User: The target is a dehydratase from Xanthomonadaceae: MRLMEFSIPKTHPCFPGHFPGFAVVPGVLVLAQVLHALQGREGRLTGICLPQVKFLRSLLPEQQARIELEGAMPRWRFRVCCADTLLVSGEIVAGSGA

The starting nanobody, numbered sequentially along its chain, is: QWQLVESGGGLVQAGGSLRLSCTASGRTVSGATMGWYRQTAGNEREWVAYIIVYDATGYADSVKGRFTISRDNAKNTVYLQMNSLKPEDTAVYYCAAENPYASGPFPEEDIESWGQGTPVTVSS

Modelled complex:
């Protein structure tokens, strides 16, 4: 379950370029955390596809985010939340487990 | 700064295959969001495929099952394998690199760099 929570420190090298004057965690970095958490539970996956991803709100530096995963091989749904606020949601499909 | 060079386009008959390559310089493709768009004459560009971290991919419905995006980090190159080509696939194909710090997966407004385009013609 600890793999299901994360935050990005304000010192992370992604922030000087994203964006000057207003630091925001990139969406692809949030997706990286979700995929890392999924593989921590399922083992190494191949053929990963993201049929749907919705970015609703930005994650800020130091904010604690929580990853919620539902489903089982080969299909999962995920949500990324900060407290009770939904930030990102989507689906993940894998071709096979390792 | 991304510098993207496409290759592999050409003339092919329906049912045939082509492999497009996009070699990047200036930055690495490893862990980046990369993808392909295409444009037919008189129309807006449309996305075709993307690849992100862990080689996770997404495809437009019109190409699912026929096209495969992949990358070779050692060659700093992204590929689009196009199989079972149809005349509707005729377009100029563009390699694209998203700003890796963008807030979403591969919307056109977030694309930082485009290649020059490689034309693909599929004859019936």
């Amino acid at each position: 379950m600890r793999l299901m929570e994360f935050s990005i420190p304000k010192t992370h090298p992604c922030f000087p370029g994203h964006f000057p004057g207003f630091a925001v965690v990139p969406g692809v970095l949030v997706l990286a955390q979700v995929l890392h958490a999924l593989q921590g539970r399922e083992g190494r996956l191949t053929g990963i596809c993201l049929p749907q991803v919705k970015f609703l709100r930005s994650l800020l530096p130091e904010q604690q985010a929580r990853i919620e995963l539902e489903g089982a091989m080969p299909r999962w749904r995920f949500r990324v939340c900060c407290a009770d606020t939904l930030l990102v949601s989507g689906e993940i499909v894998a071709g096979s487990g390792a | 700064q991304w510098q993207l060079v496409e290759s592999g386009g050409g003339l092919v008959q329906a049912g045939g295959s082509l492999r497009l390559s996009c070699t990047a310089s200036g930055r690495t493709v490893s862990g980046a969001t990369m993808g392909w768009y295409r444009q037919t004459a008189g129309n807006e560009r449309e996305w075709v495929a993307y690849i992100i971290v862990y080689d996770a991919t997404g495809y437009a419905d019109s190409v699912k099952g026929r096209f495969t995006i992949s990358r070779d980090n050692a060659k700093n190159t992204v590929y689009l394998q196009m199989n079972s080509l149809k005349p509707e696939d005729t377009a100029v194909y563009y390699c694209a690199a998203e700003n890796p710090y963008a807030s979403g997966p591969f919307p056109e407004e977030d694309i930082e760099s485009w290649g020059q385009g490689t034309p693909v013609t599929v004859s019936s």

Reply: All structures and binding outcomes here are computed predictions, not measurements.

User: Is Ser103Pro, in the binder's CDR3, likely to strengthen binding?

Reply: No, it is predicted to be neutral. Serine grazes the target's His18, Gly27 and Phe55. Proline makes a backbone hydrogen bond with Gly27, and binder Tyr59 gains packing against target Cys49, but these bring no net advantage. The starting sequence remains the working design.

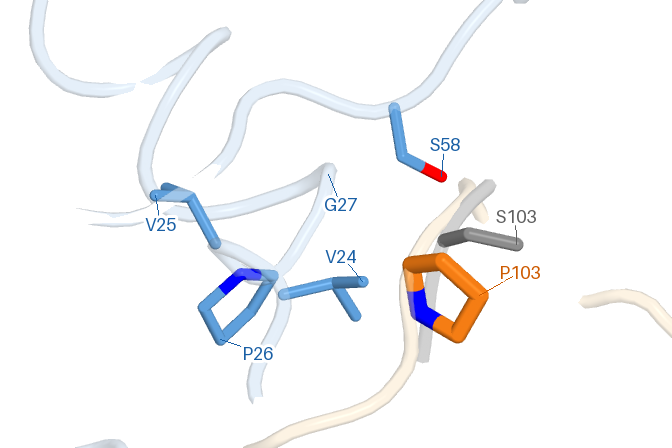
Ser103Pro, with the old side chain gray, the new one orange, and target Val24, Val25, Pro26, Gly27 and Ser58 blue. Only one of the repeated predictions is pictured each time, with dashes for its possible hydrogen bonds; the description keeps to bonds found in a majority of the models.

User: True or false: Tyr50Phe, in CDR2, would boost predicted affinity.

Reply: False; computed affinity stays about level. Tyrosine only brushes target Leu50, whereas phenylalanine packs against it, and binder Lys64 gains a hydrogen bond to the backbone of target Pro51. The hydroxyl seems dispensable, but the working design keeps tyrosine.

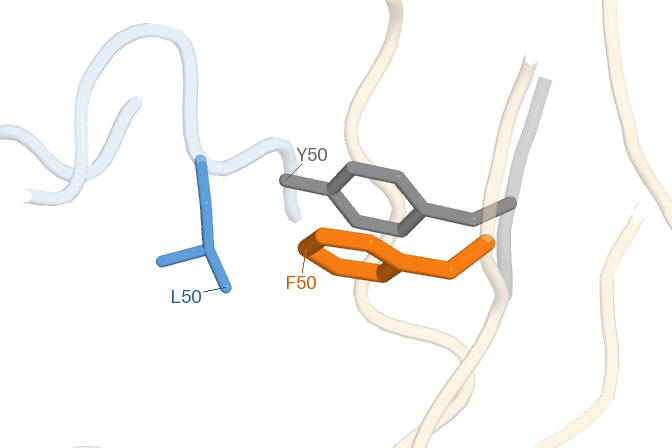
Tyr50Phe beside target Leu50.

User: Rank Pro105Leu, in CDR3, against the working design: which is expected to bind more strongly?

Reply: The mutant is predicted to be stronger. Proline rests against the target's Val53 and Phe55; leucine keeps both and also reaches Leu31. Its longer side chain probably covers this hydrophobic patch more fully. Meanwhile, binder Tyr101 trades packing on target His18 for Pro16. Leu105 joins the working design.

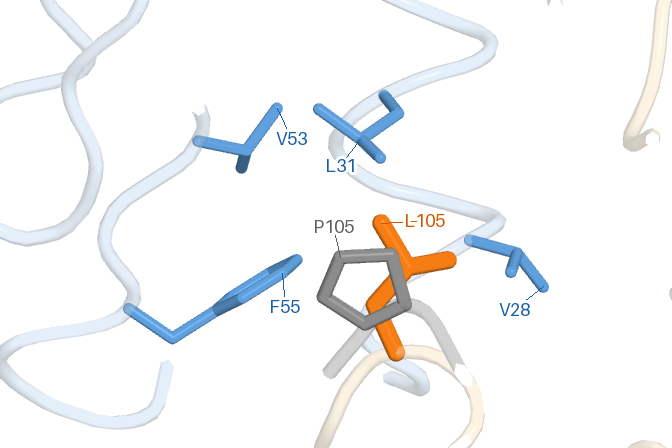
Pro105Leu with target Val28, Leu31, Val53 and Phe55.

User: Is Tyr50Val, in CDR2, likely to strengthen binding?

Reply: No, it is predicted to weaken binding greatly. Tyrosine lightly touches target Leu50 and Val53, and the mutant has no reliable bound position. Since phenylalanine is tolerated, the aromatic ring may support the binding surface in a way that a small, branched side chain cannot. Tyr50 stays.

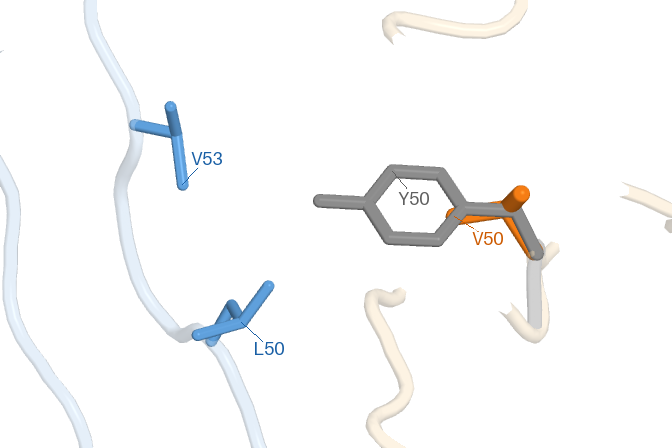
Tyr50Val overlaid on the working design's pose, with target Leu50 and Val53.

User: True or false: Thr57Tyr, in CDR2, would raise modelled affinity.

Reply: False; modelled affinity goes down. Threonine pairs its backbone with target Ile48 and Leu50, and its hydroxyl bonds to the Ile48 backbone. Tyrosine keeps the pairing, but its hydroxyl bonds to the target's Gly47 backbone instead, and it packs along Gly47, Ile48 and Cys49. Binder Tyr101 also regains target His18. The added packing apparently cannot replace threonine's short-reach hydrogen bond, so Thr57 is retained.

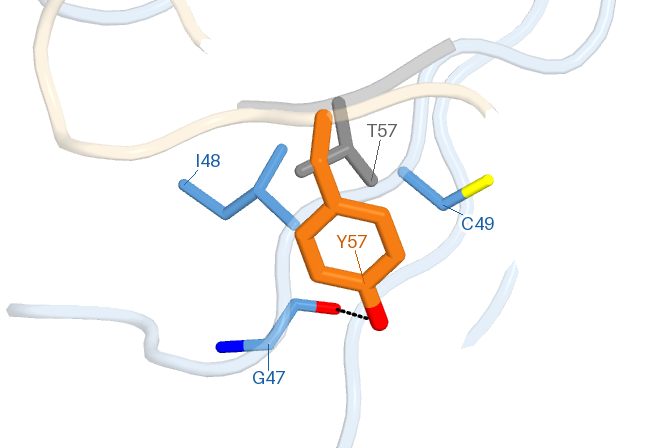
Thr57Tyr alongside target Gly47, Ile48 and Cys49.

User: Which is expected to bind more strongly, the CDR3 mutant Tyr101Arg or the working design?

Reply: The mutant comes out stronger in the prediction and becomes the working design. Tyrosine packs against the target's loop residues Cys14 and Pro16, while the flexible, positively charged arginine only skims those two and Pro26. These lighter contacts do not explain the gain.

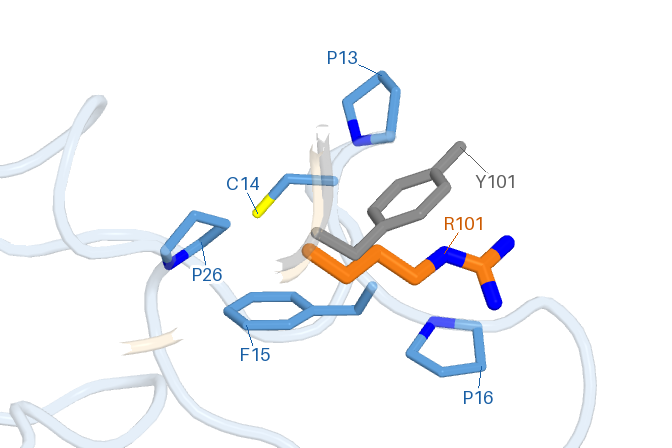
Tyr101Arg near target Pro13, Cys14, Phe15, Pro16 and Pro26.

User: Is Ala56Gly, in CDR2, likely to tighten binding?

Reply: No, predicted binding is far weaker. Alanine's methyl group sits against target Ile48 and Leu50, and without it no convincing complex emerges. Glycine probably gives up a closely fitted hydrophobic contact and may also loosen the loop. Ala56 is kept.

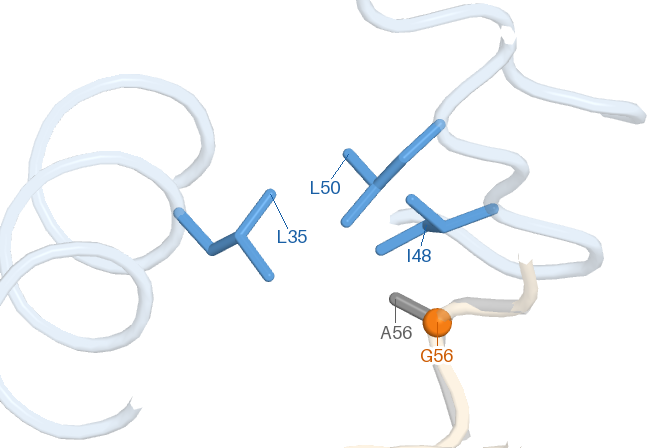
Ala56Gly overlaid on the working design's pose, with target Leu35, Ile48 and Leu50.

User: True or false: Tyr54Ile, in CDR2, would boost computed affinity.

Reply: False; computed affinity falls sharply. Tyrosine lies against Leu35 on a target helix, whereas the mutant cannot be placed with confidence. Isoleucine is hydrophobic too, which suggests that the ring's reach or flat shape matters here. The substitution is dropped.

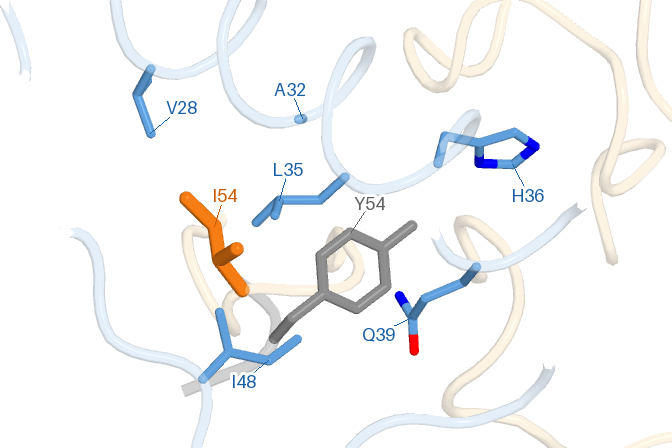
Tyr54Ile with target Ala32, Leu35, His36 and Gln39.

User: How does Gly58Tyr, in CDR2, rank against the working design?

Reply: The working design is predicted to bind far more strongly and is retained. Glycine makes glancing contact with target Leu50, and the mutant's placement is uncertain. A bulky ring here may crowd the backbone pairing between neighbouring binder Thr57 and the target.

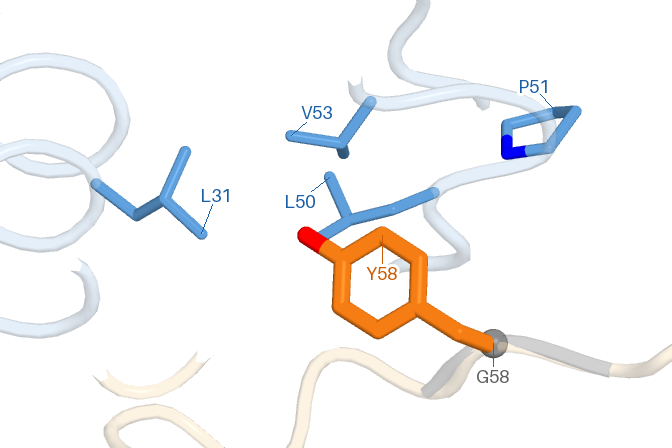
Gly58Tyr overlaid on the working design's pose, with target Leu31, Leu50, Pro51 and Val53.

User: Is Ile52Phe, in CDR2, likely to strengthen binding?

Reply: No, it is expected to weaken it severely. Isoleucine nestles against target Leu31, but phenylalanine yields no dependable arrangement of the two proteins. The larger, rigid ring probably fits poorly in a space suited to a branched aliphatic side chain. Ile52 stays.

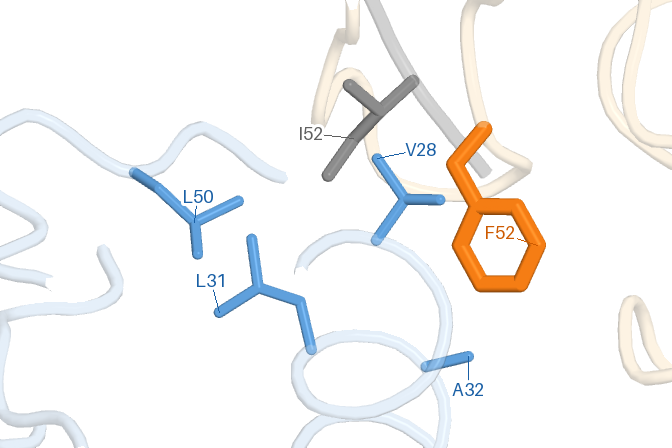
Ile52Phe among target Val28, Leu31, Ala32 and Leu50.

User: True or false: Glu98Ser, in CDR3, would increase predicted affinity.

Reply: False; predicted affinity is about unchanged. Glutamate just reaches target Val28, and serine makes no consistent contact. Neither the charge nor the length seems to contribute much at this peripheral position. The working design keeps Glu98.

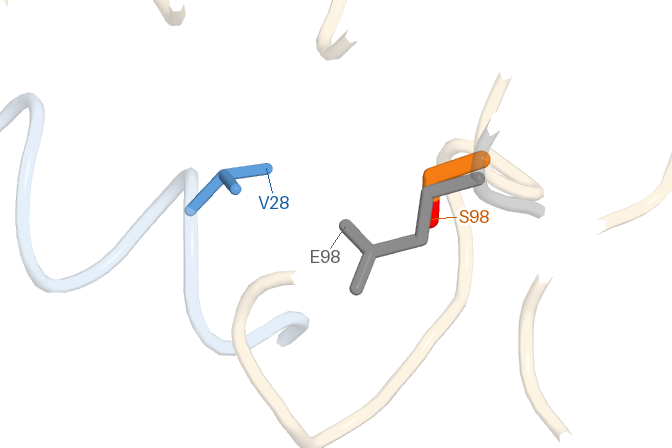
Glu98Ser near target Val28.

User: Rank Ser103Pro, made now in the current CDR3, against the working design.

Reply: The mutant is predicted to bind more strongly, and Pro103 is carried forward. Serine and proline both make the backbone hydrogen bond with target Gly27, and binder Tyr59 loses its packing on target Cys49, so the contacts do not account for the gain. The same substitution is neutral in the starting sequence. Proline's rigidity may therefore help only in the loop as it stands with Arg101 and Leu105.

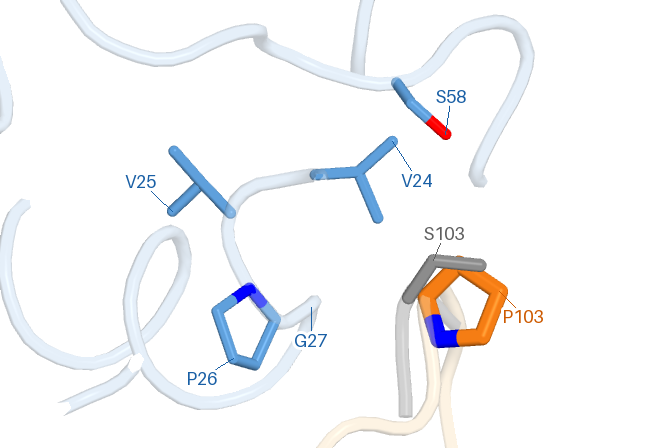
Ser103Pro with target Val24, Val25, Pro26, Gly27 and Ser58.

User: Is Tyr59Asn, in CDR2, likely to improve binding?

Reply: No, it is modelled as roughly neutral. Tyrosine now only brushes target Cys49, and the smaller, polar asparagine has no lasting contact with the target. The ring seems to add little, though the working design retains it.

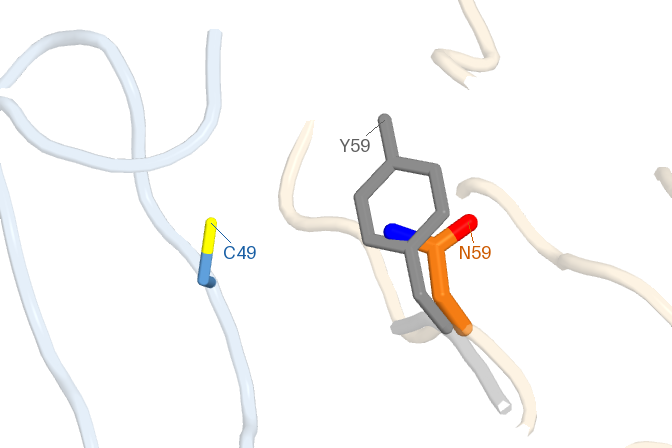
Tyr59Asn beside target Cys49.

User: True or false: Ala56Trp, in CDR2, would boost expected affinity.

Reply: False; expected affinity drops steeply. Alanine tucks against target Ile48 and Leu50, while tryptophan leaves the binder without a credible docking position. The site is hydrophobic, but probably much too tight for an indole ring. Ala56 remains.

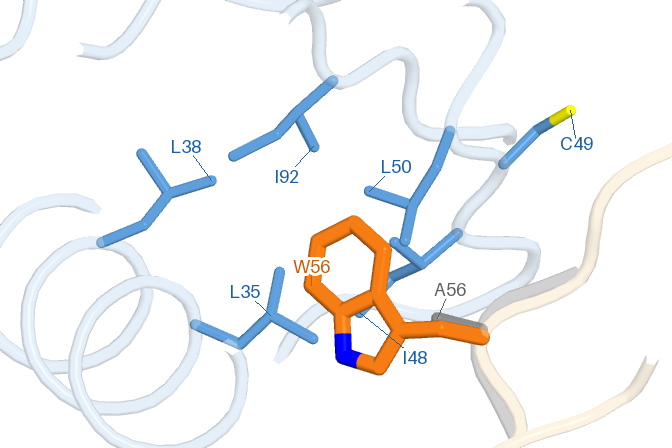
Ala56Trp overlaid on the working design's pose, with target Leu35, Leu38, Ile48, Cys49, Leu50 and Ile92.

User: Which is predicted to bind more strongly, the CDR2 mutant Tyr50Asp or the working design?

Reply: The prediction favors the working design by a wide margin, so it stands. Tyrosine sits at the edge of target Leu50 and Val53, and aspartate gives no well-defined complex. As with valine, losing the ring is a plausible cause, and a negative charge beside hydrophobic residues may add to the cost.

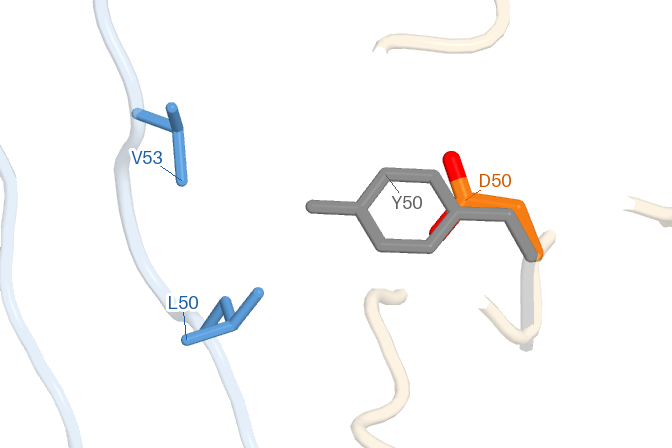
Tyr50Asp overlaid on the working design's pose, with target Leu50 and Val53.

User: Is Leu105Tyr, in CDR3, likely to strengthen binding?

Reply: No, computed binding is much weaker. Leucine fits against target Leu31, Val53 and Phe55, but the mutant cannot be positioned reliably. This patch accepts proline and prefers leucine, so tyrosine is probably too bulky, or too polar at its tip. Leu105 is kept.

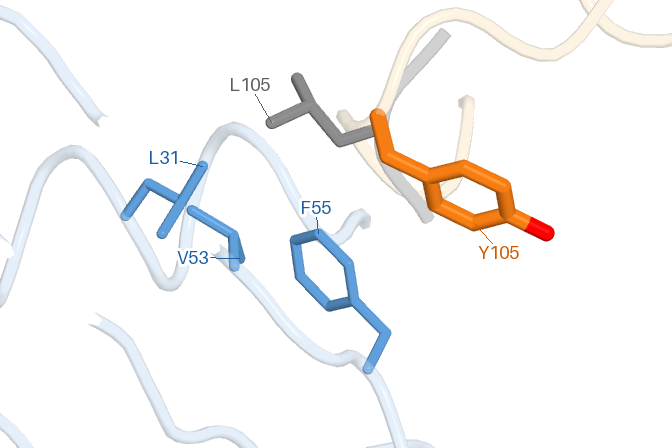
Leu105Tyr with target Leu31, Val53 and Phe55.

User: True or false: Ala56Val, in CDR2, would raise predicted affinity.

Reply: False; predicted affinity is far lower. Alanine's packing against target Ile48 and Leu50 gives way to an uncertain binding arrangement. With glycine and tryptophan also faring badly, the site appears to need a methyl group and to have room for little more. Ala56 stays.

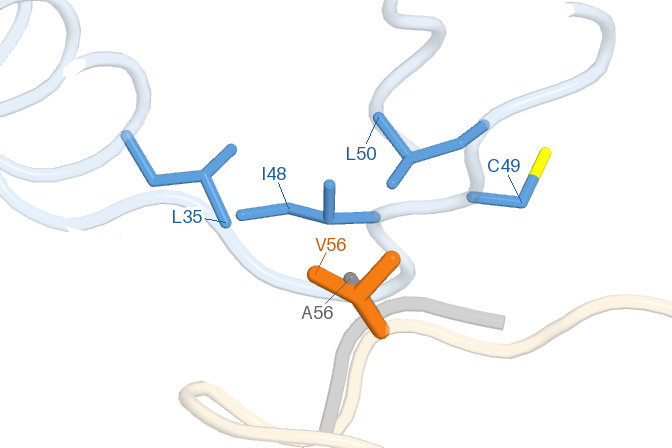
Ala56Val with target Leu35, Ile48, Cys49 and Leu50.

User: Which design ranks best overall?

Reply: The one carrying Tyr101Arg, Ser103Pro and Pro105Leu. It is predicted to bind far better than the starting nanobody, with moderate confidence in the modelled interface.

Its sequence is: QWQLVESGGGLVQAGGSLRLSCTASGRTVSGATMGWYRQTAGNEREWVAYIIVYDATGYADSVKGRFTISRDNAKNTVYLQMNSLKPEDTAVYYCAAENPRAPGLFPEEDIESWGQGTPVTVSS

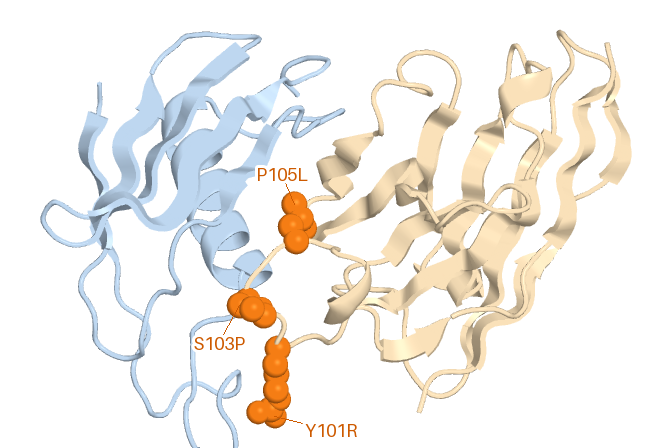
The whole final complex, with the target pale blue, the binder pale orange, and the side chains that differ from the start as orange spheres.

User: What does this target want from a binder?

Reply: The predictions favor closely fitted hydrophobic side chains supported by backbone hydrogen bonds. In the binder's CDR2, that means branched Ile52 against target Leu31 and Leu50, Val53 against target Ala32, and aromatic Tyr54 against target Leu35 and His36. Small Ala56 and hydrogen-bonding Thr57 suit the target's stretch from Ile48 to Leu50. The binder also does best with an aromatic ring at 50 and glycine at 58, despite their light contacts.

In CDR3, the predictions favor aliphatic Leu105 against target Leu31, Val53 and Phe55, and Arg101 beside target Pro16. With those in place, proline is preferred at binder position 103, where it joins Ala102 in backbone bonding to target Gly27.

Binder positions 59 and 98 tolerate the smaller polar residues tried. The predictions argue against aromatic rings at 52, 56, 57, 58 and 105, against removing the rings at 50 and 54, and against making Ala56 either smaller or larger.